The target was a bacterial Dabb family protein.

Target sequence: MITHIVFFKLVESSPEIVQAVQEMLLSMQGKIPQLLHLEVGVDLVKSDRSYDLALVTRFASLGDLQTYQLHPYHAETVVPFVKKIAKSSVTVDYENK

Starting antibody Fv, numbered sequentially along each chain: VH: QVQLVQSGAEVKKPGASVKVSCKAFGYTFTDYFLHWVRQAPGQGLEWVGWIMLISGIANYAQKFQGRVTMTRDTSISTAYMELSRLRSDDTAVYYCAREDGPNEKKPKDDYWGQGTMVTVSS VL: DIQMTQSPSSVSASVGDRVTIACRASQSEGLTLNWYQQRPGKAPQLLIYAASNLKSGVPSRFSGSGSGTDFTLTINSLQPEDFATYYCQQDKVLRWTFGGGTKLEIK

Predicted complex (target, then binder):
């Protein structure tokens, strides 16, 4: 089991924009067969080191993670929308053993 | 054959509201977001806001905050923009527009409705 | 808020001329700059995206350049169908901001 986590920092973090990004990411549910777990959280603490949203996803393998990244819905709908809004992102990928 | 077809011209009194519709054809309506742009006679283009069609979440230009509401009915692939408390300087052609994001599968493109003239006069 | 300053506001030119239109943004961070053409009585149409990429079907006499806050649209060898109003537009910040427009008129 592979866990893929992404933190997003947005150019503008008003509640409406944050909710739009959260809903766009959640819209992947049921559209990508390799996506075994989908969680999108909004930061509550808002500290100097906080990002605005967290995406937590799980896959059976690194190969399935790659298939998810290349999936048309992810690559052609989700990524372009998020790119218009995100200032930066960071990622961690790890194996659940 | 992507096409956006808007409702017909409207004449309104100051203080009234107007609701302009934009019906989409030839694509999966909810896969995109839609912008609204207006143009007063002889003037430039002014962005009103966007709506994310899958969720109904909208974001408005500060100038229109509190007076504009963007909605959609996904069952008929139609988006709406409602502007309240109309004034004479709201007289404009209102456009809906779908802009493709950066998409590696095909060249970037845009699609605009034909425009809806809204005239606000006493 | 990003402000887009477009110049000149109008240009008179002849068929075959070279025309350059300037656009300046008040900020550079996160800026994606597009150019739109609007013919009289018609909706705007995308011409150039991300500063320099021609939309499919746009003639090669159109070109865009610039980076940071300063951008230009150039039309080489002006044709009769090019007489229109041109707008620059910022898109990356999630909010669209249009320049004031440049009306290109036949001399």
């Amino acid at each position: 089991m592979i866990t893929h986590i992404v933190f997003f920092k947005l150019v503008e973090s008003s509640p409406e924009i944050v909710q739009a990004v959260q809903e766009m990411l959640l819209s992947m549910q049921g559209k990508i067969p390799q996506l075994l777990h989908l969680e999108v959280g909004v930061d509550l603490v808002k500290s100097d080191r906080s990002y605005d949203l967290a995406l937590v996803t799980r896959f059976a393998s690194l190969g399935d993670l790659q298939t998810y990244q290349l999936h048309p819905y992810h690559a052609e709908t989700v990524v372009p929308f998020v790119k218009k809004i995100a200032k930066s992102s960071v990622t961690v990928d790890y194996e659940n053993k | 054959q992507v096409q956006l077809v808007q409702s017909g011209a409207e004449v309104k009194k100051p203080g009234a509201s107007v609701k302009v519709s934009c019906k989409a054809f030839g694509y999966t309506f909810t896969d995109y977001f839609l912008h609204w742009v207006r143009q007063a006679p002889g003037q430039g283009l002014e962005w009103v806001g966007w709506i994310m069609l899958i969720s109904g979440i909208a974001n408005y230009a500060q100038k229109f905050q509190g007076r504009v509401t963007m909605t959609r009915d996904t069952s008929i692939s139609t988006a709406y923009m409602e502007l309240s408390r109309l004034r004479s300087d709201d007289t404009a052609v209102y456009y809906c527009a779908r802009e493709d994001g950066p998409n590696e599968k095909k060249p970037k493109d845009d699609y605009w409705g034909q425009g809806t003239m809204v005239t606000v006069s006493s | 808020d990003i402000q887009m300053t477009q110049s000149p506001s109008s240009v008179s030119a002849s068929v075959g001329d070279r025309v350059t239109i300037a656009c300046r943004a008040s900020q550079s961070e996160g800026l994606t700059l597009n150019w739109y053409q609007q013919r009289p009585g018609k909706a705007p149409q995308l011409l150039i995206y991300a500063a320099s990429n021609l939309k499919s079907g746009v003639p090669s006499r159109f070109s865009g350049s610039g980076s940071g806050t300063d951008f230009t649209l150039t039309i080489n060898s002006l044709q009769p169908e090019d007489f229109a109003t041109y707008y620059c537009q910022q898109d990356k910040v999630l909010r669209w901001t249009f320049g004031g427009g440049t009306k290109l008129e036949i001399k």

All structures and binding effects described here are computed predictions, and none of the antibodies was made or assayed.

## Mutant 1: heavy G101F

Heavy G101, in CDR-H3, only grazed target P80. With phenylalanine in its place, the mutant outperformed the starting design in silico by a wide margin and became the reference, the design on which further changes were made. The new ring lay against target P80, F81 and K84, and heavy N103 also reached P80. Covering this largely nonpolar helical patch probably outweighed the loss of a salt bridge between heavy E99 and target K84.

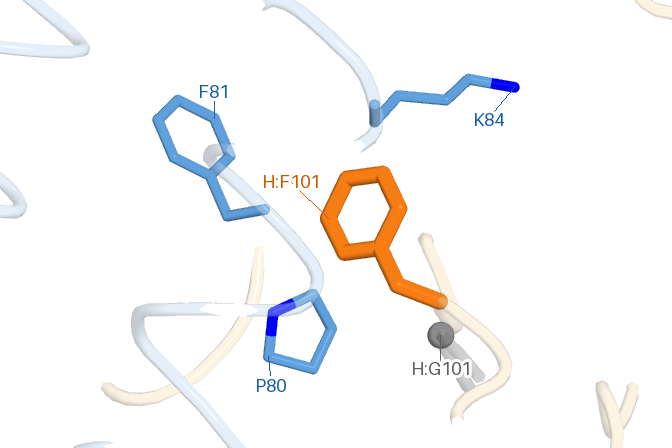
Heavy G101F beside target P80, F81 and K84, with the old side chain in gray, the new one in orange and target residues in blue. Here and below, any dashes link polar atoms that lie close in one sampled model; the discussion ignores those that don't recur across predictions.

## Mutant 2: heavy D31Y/light V93R

Heavy D31, in CDR-H1, lightly touched target Y73 and T77, while light V93, in CDR-L3, sat among target V11, E12, I17 and I85. Changing them to tyrosine and arginine gave a mutant that greatly underperformed the reference in silico. No reliable bound structure emerged. A long, charged arginine may have fitted poorly into the valine's mostly hydrophobic surroundings, but either change could have been responsible.

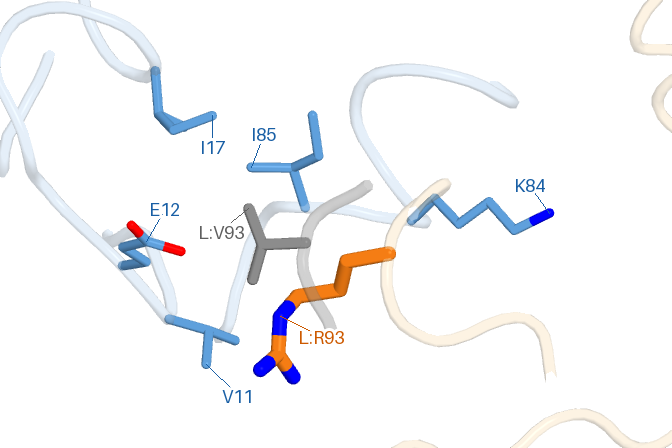
Light V93R with target V11, E12, I17, K84 and I85.

## Mutant 3: heavy F101E/light V93F

Glutamate replaced heavy F101, which covered target P80, F81 and K84, and phenylalanine replaced light V93, which contacted target V11, E12, I17 and I85. In silico, the pair underperformed the reference severely. Heavy E101 formed a salt bridge with target K84 but lost F81, and light F93 retained only target V11. The salt bridge from light E29 to target K87 also disappeared, and heavy K108 came close to the like-charged target K84. New charge pairs, including heavy D31 with target K31, apparently could not make up for these costs.

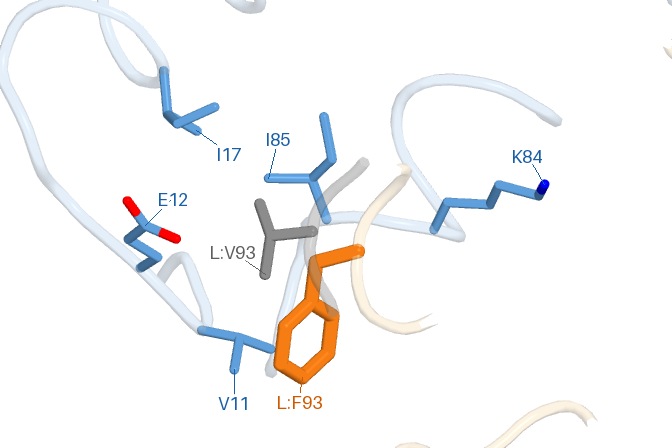
Light V93F with target V11, E12, I17, K84 and I85.

## Mutant 4: heavy I54Y

Heavy I54, in CDR-H2, made glancing contact with target S27, K31 and Y73. Its tyrosine mutant underperformed the reference in silico. The ring settled against target S27, but heavy N103 left target P80, and light L94 moved from target I85 to F81. The larger side chain may have disturbed the fit elsewhere for little local return.

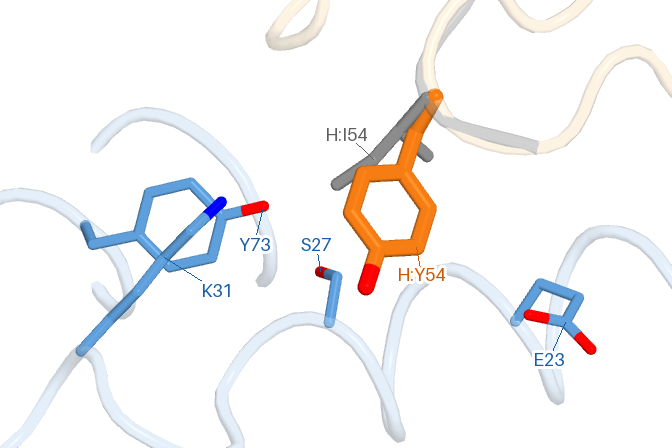
Heavy I54Y near target E23, S27, K31 and Y73.

## Mutant 5: heavy K105N/light G30Y

Heavy K105, in CDR-H3, had no lasting contact with the target, and light G30, in CDR-L1, just brushed target V11. With asparagine and tyrosine at these positions, the mutant performed about as well as the reference in silico, and neither change was kept. Heavy N105 stayed unengaged, while light Y30 rested on target V11 and K87. Loss of the salt bridge between light E29 and target K87 may have offset the added packing.

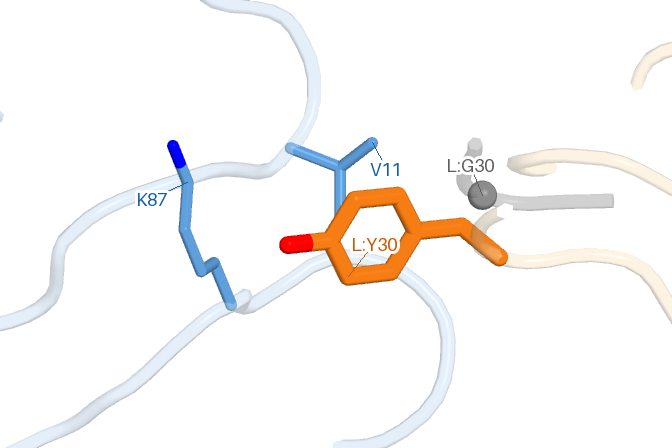
Light G30Y beside target V11 and K87.

## Mutant 6: light L94M

Light L94, in CDR-L3, lay against target I85. The methionine mutant outperformed the reference in silico and replaced it. Light M94 kept the contact with target I85 and extended to F81 and K84, while heavy F33 gained contact with target M24. The flexible, unbranched side chain probably followed the helix surface more closely than leucine while remaining hydrophobic.

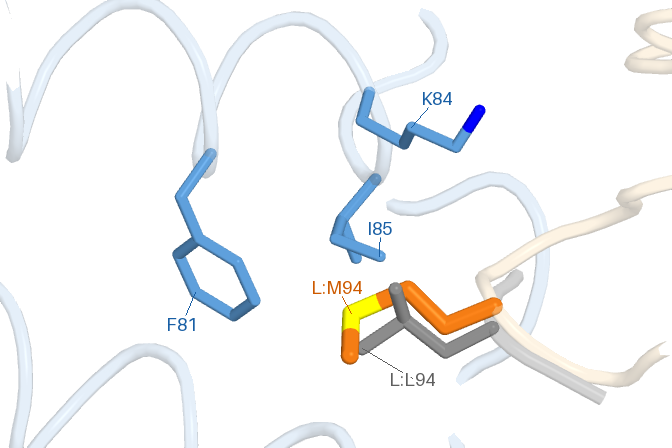
Light L94M with target F81, K84 and I85.

## Mutant 7: light D91Y

Light D91, in CDR-L3, both leaned on target K84 and formed a salt bridge with it. Tyrosine at this position underperformed aspartate in silico by a large margin. The ring still touched the lysine, but the salt bridge was gone, suggesting that the negative charge mattered more here than contact alone.

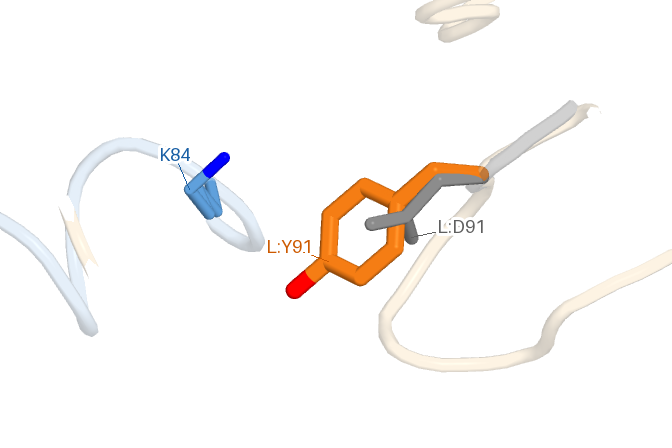
Light D91Y next to target K84.

## Mutant 8: heavy W50L/light V93S

Leucine replaced heavy W50, a CDR-H2 residue resting on target I17, and serine replaced light V93, which met target V11, E12 and I85. This mutant strongly underperformed the reference in silico and could not be placed on the target with any certainty. Both changes reduced the nonpolar surface facing hydrophobic target residues, a plausible cause, although their effects could not be separated.

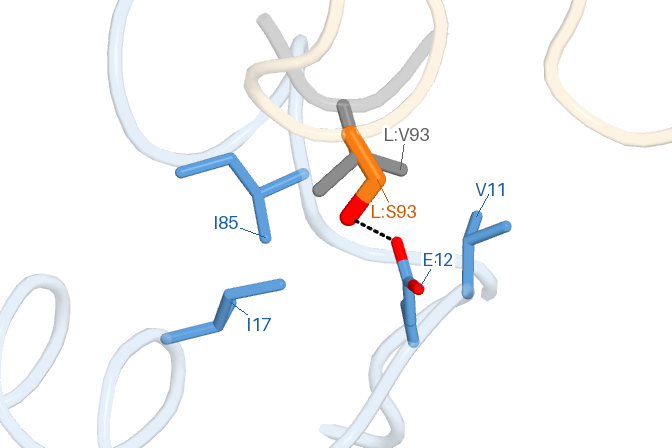
Light V93S with target V11, E12, I17 and I85.

## Mutant 9: heavy D31R

Heavy D31, which in the current reference lay against target Y73, was changed to arginine. The result underperformed markedly in silico. Its binding mode was uncertain, so no new contacts could be assigned. Arginine may have been too bulky beside target Y73, or been repelled by target K31, with which the aspartate had paired in mutant 3.

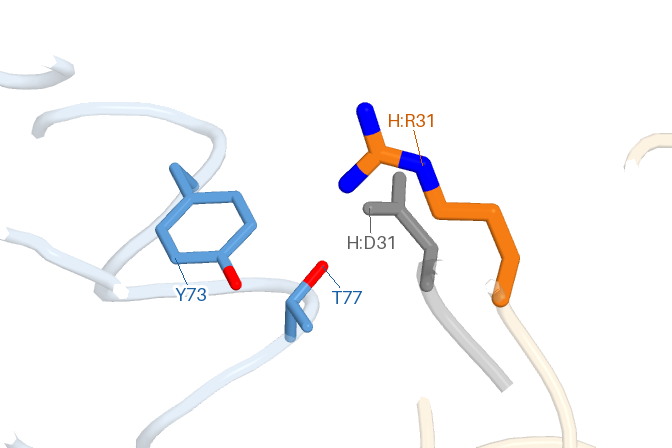
Heavy D31R near target Y73 and T77.

## Mutant 10: light T32D

Light T32, in CDR-L1, was in marginal contact with target K84. An aspartate there left performance in silico essentially level with the reference and was not carried forward. Light D32 did form a salt bridge with target K84. Because light D91 already paired with that lysine, another carboxylate may have gained little beyond the cost of shedding its water.

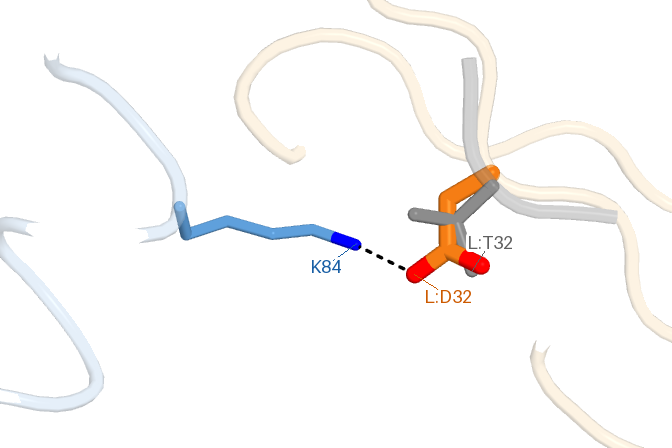
Light T32D next to target K84.

## Mutant 11: heavy F101G

Heavy F101, spanning target P80, F81 and K84, was returned to glycine. In silico, this mutant underperformed the reference by a wide margin. The glycine only skimmed target P80, and salt bridges appeared from heavy E99 to target K84 and from heavy D31 to target K31. As in mutant 3, charge pairs seemed a poor substitute for the aromatic ring.

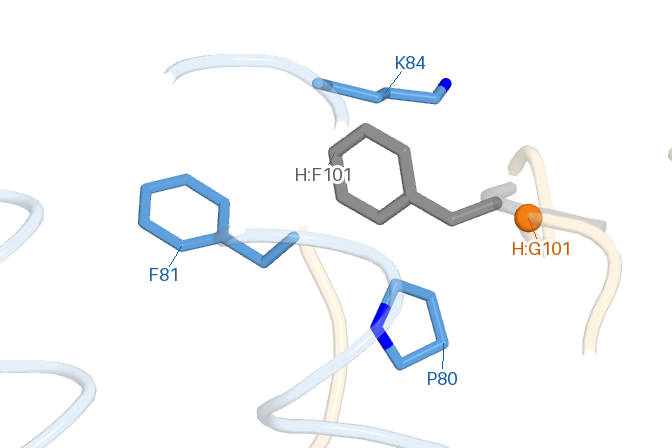
Heavy F101G with target P80, F81 and K84.

## Mutant 12: light G30Y/K92Y

Tyrosines replaced light G30, which now had no persistent target contact, and light K92, a CDR-L3 residue that grazed target V11. Together the changes outperformed the reference in silico, and both entered the new reference. Light Y30 lay on target V11 and K87. Light Y92 covered target V11 and E12 and hydrogen-bonded to E12, which light V93 no longer touched. Enclosing target V11 probably helped. Light G30Y had brought no net gain in mutant 5, but light K92Y was not tried alone, so the benefit could be assigned only to the pair.

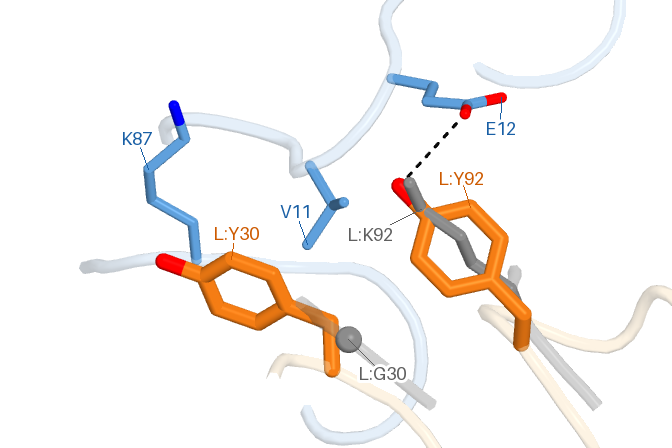
Light G30Y/K92Y with target V11, E12 and K87.

## Mutant 13: heavy K105D

Heavy K105, still without a stable partner on the target, was changed to aspartate. The charge reversal roughly matched the reference in silico and was not retained. Heavy D105 found no partner either, consistent with a position that contributed little to the interface.

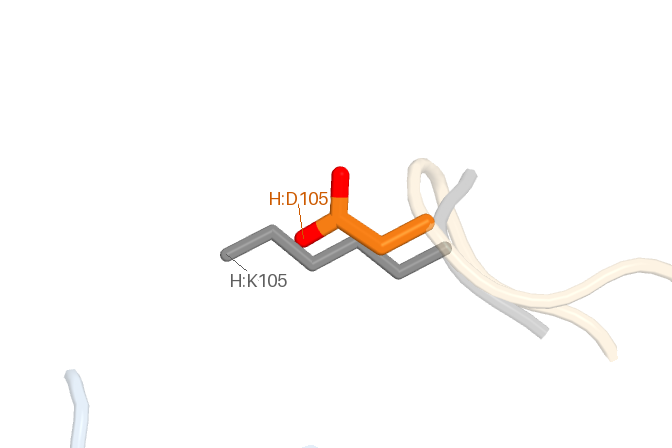
Heavy K105D, with no target residue near enough to be drawn.

## Mutant 14: heavy M52G/light T32L

Heavy M52, in CDR-H2, stretched across target A20, E23 and M24, whereas light T32 only brushed target K84. The mutant carrying glycine and leucine at these sites underperformed the reference in silico. Heavy G52 scarcely reached target E23, and light L32 remained at the fringe of target K84. The antibody shifted, separating heavy F33 from target M24 and heavy I57 from target E23. Heavy S55 traded packing on that glutamate for a hydrogen bond, and heavy W50 met target A20. Removal of the methionine was the likelier cause, though it was not isolated.

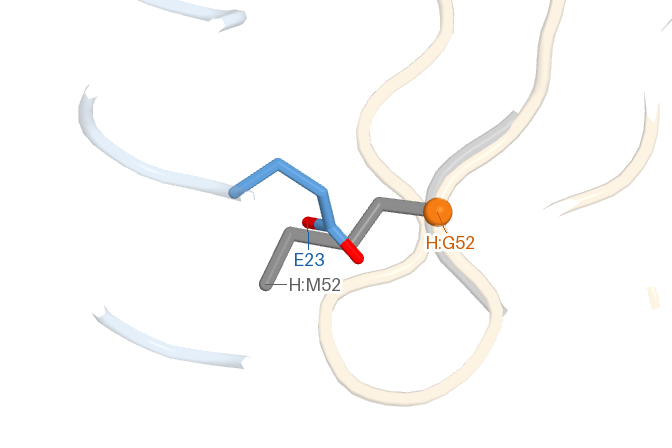
Heavy M52G near target E23, with the old binder superimposed on the new pose.

## Mutant 15: heavy M52L/I54S

Leucine replaced heavy M52, which contacted target A20, E23 and M24, and serine replaced heavy I54, at the edge of target S27, K31 and Y73. In silico, the combination underperformed the reference. Heavy L52 held only target M24, and heavy S54 faintly touched target S27 and Y73. Heavy W50 moved from target I17 to A20, and heavy D31 paired with target K31. The branched leucine probably lacked methionine's reach along the helix, although the serine may also have contributed.

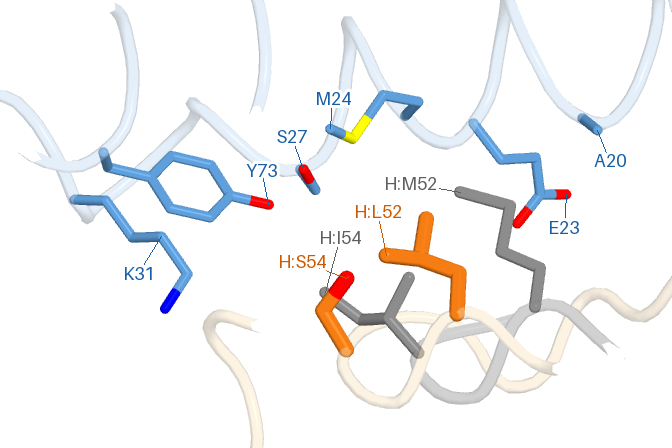
Heavy M52L/I54S with target A20, E23, M24, S27, K31 and Y73.

## Mutant 16: heavy M52K

Heavy M52, lying over target A20, E23 and M24, was changed on its own to lysine. This mutant drastically underperformed the reference in silico, and modelling gave no dependable complex. Lysine is similar in length and might have paired with target E23, but placing a charge against target A20 and M24 was presumably too costly.

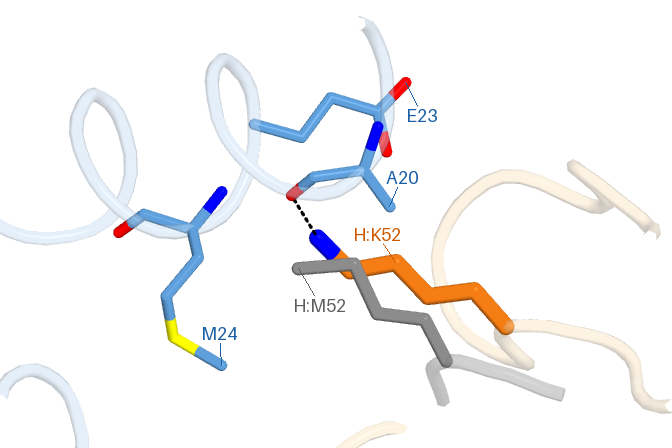
Heavy M52K with target A20, E23 and M24.

## Mutant 17: light Y30E

Light Y30 rested on target V11 and K87. With glutamate there, the design underperformed the reference in silico. Light E30 kept target V11 but lost K87 despite their opposite charges, and the hydrogen bond from light Y92 to target E12 disappeared. The ring may therefore have both covered the lysine and helped position the other tyrosine.

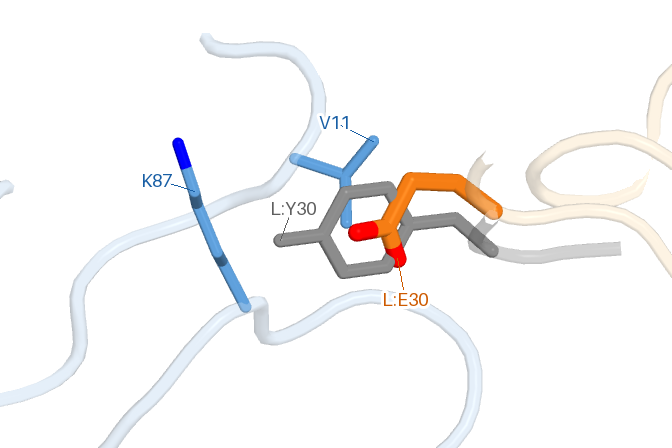
Light Y30E beside target V11 and K87.

## Mutant 18: light D91T/R95M

Light D91 and R95, both in CDR-L3, formed salt bridges with target K84 and E12, respectively. Exchanging them for threonine and methionine produced a mutant that underperformed the reference heavily in silico. Light T91 hardly reached target K84, light M95 made no sustained contact, and light M94 also lost K84. Light V93 gained target E12 and I17. Loss of the charge pairs was the likely cause, in line with mutant 7, although the share due to light R95M remained unknown.

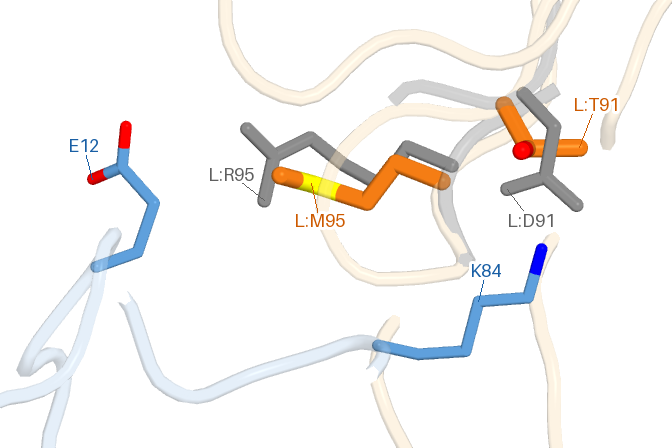
Light D91T/R95M with target E12 and K84.

## Final design

The best design overall was mutant 12, which carried heavy G101F and light G30Y/K92Y/L94M. It far outperformed the starting antibody in silico, and its interface was predicted with confidence.

Final sequence: VH: QVQLVQSGAEVKKPGASVKVSCKAFGYTFTDYFLHWVRQAPGQGLEWVGWIMLISGIANYAQKFQGRVTMTRDTSISTAYMELSRLRSDDTAVYYCAREDFPNEKKPKDDYWGQGTMVTVSS VL: DIQMTQSPSSVSASVGDRVTIACRASQSEYLTLNWYQQRPGKAPQLLIYAASNLKSGVPSRFSGSGSGTDFTLTINSLQPEDFATYYCQQDYVMRWTFGGGTKLEIK

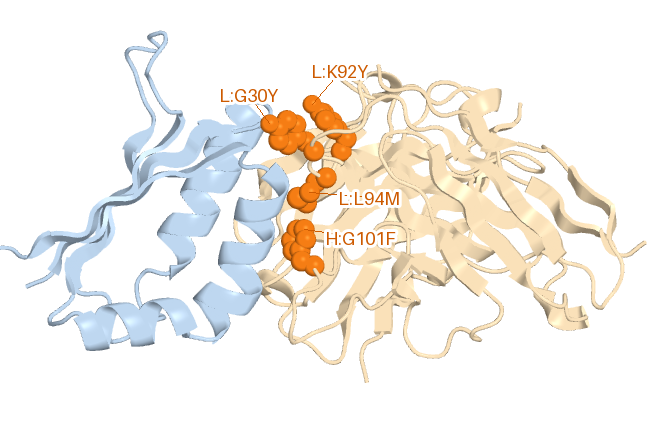
The whole final complex, with the target in pale blue, the binder in pale orange and side chains that differ from the start as orange spheres.

## What the target wants from a binder

The predictions favored hydrophobic coverage of the target's helices. The clearest preference was for an aromatic ring at heavy 101, over target P80, F81 and K84, supported by a flexible methionine at light 94. Across target A20, E23 and M24, methionine fared best of the residues tried at heavy 52. Heavy W50 and light V93 supplied further nonpolar contact, although they were changed only in combinations. Heavy F33, S55 and I57 also lined the interface but were never varied.

Around this core, the predictions favored aspartate at light 91 opposite target K84, and tyrosines at light 30 and 92 together around target V11, E12 and K87. Keeping the small, acidic heavy D31 was also supported, as was, less directly, the salt bridge from light R95 to target E12.

Changes to avoid were those that put charge on the nonpolar patches, shrank the side chains covering them, neutralized light 91, or introduced large residues at heavy 31 or 54. An extra salt bridge from light 32 and a charge reversal at heavy 105 offered no predicted gain in binding.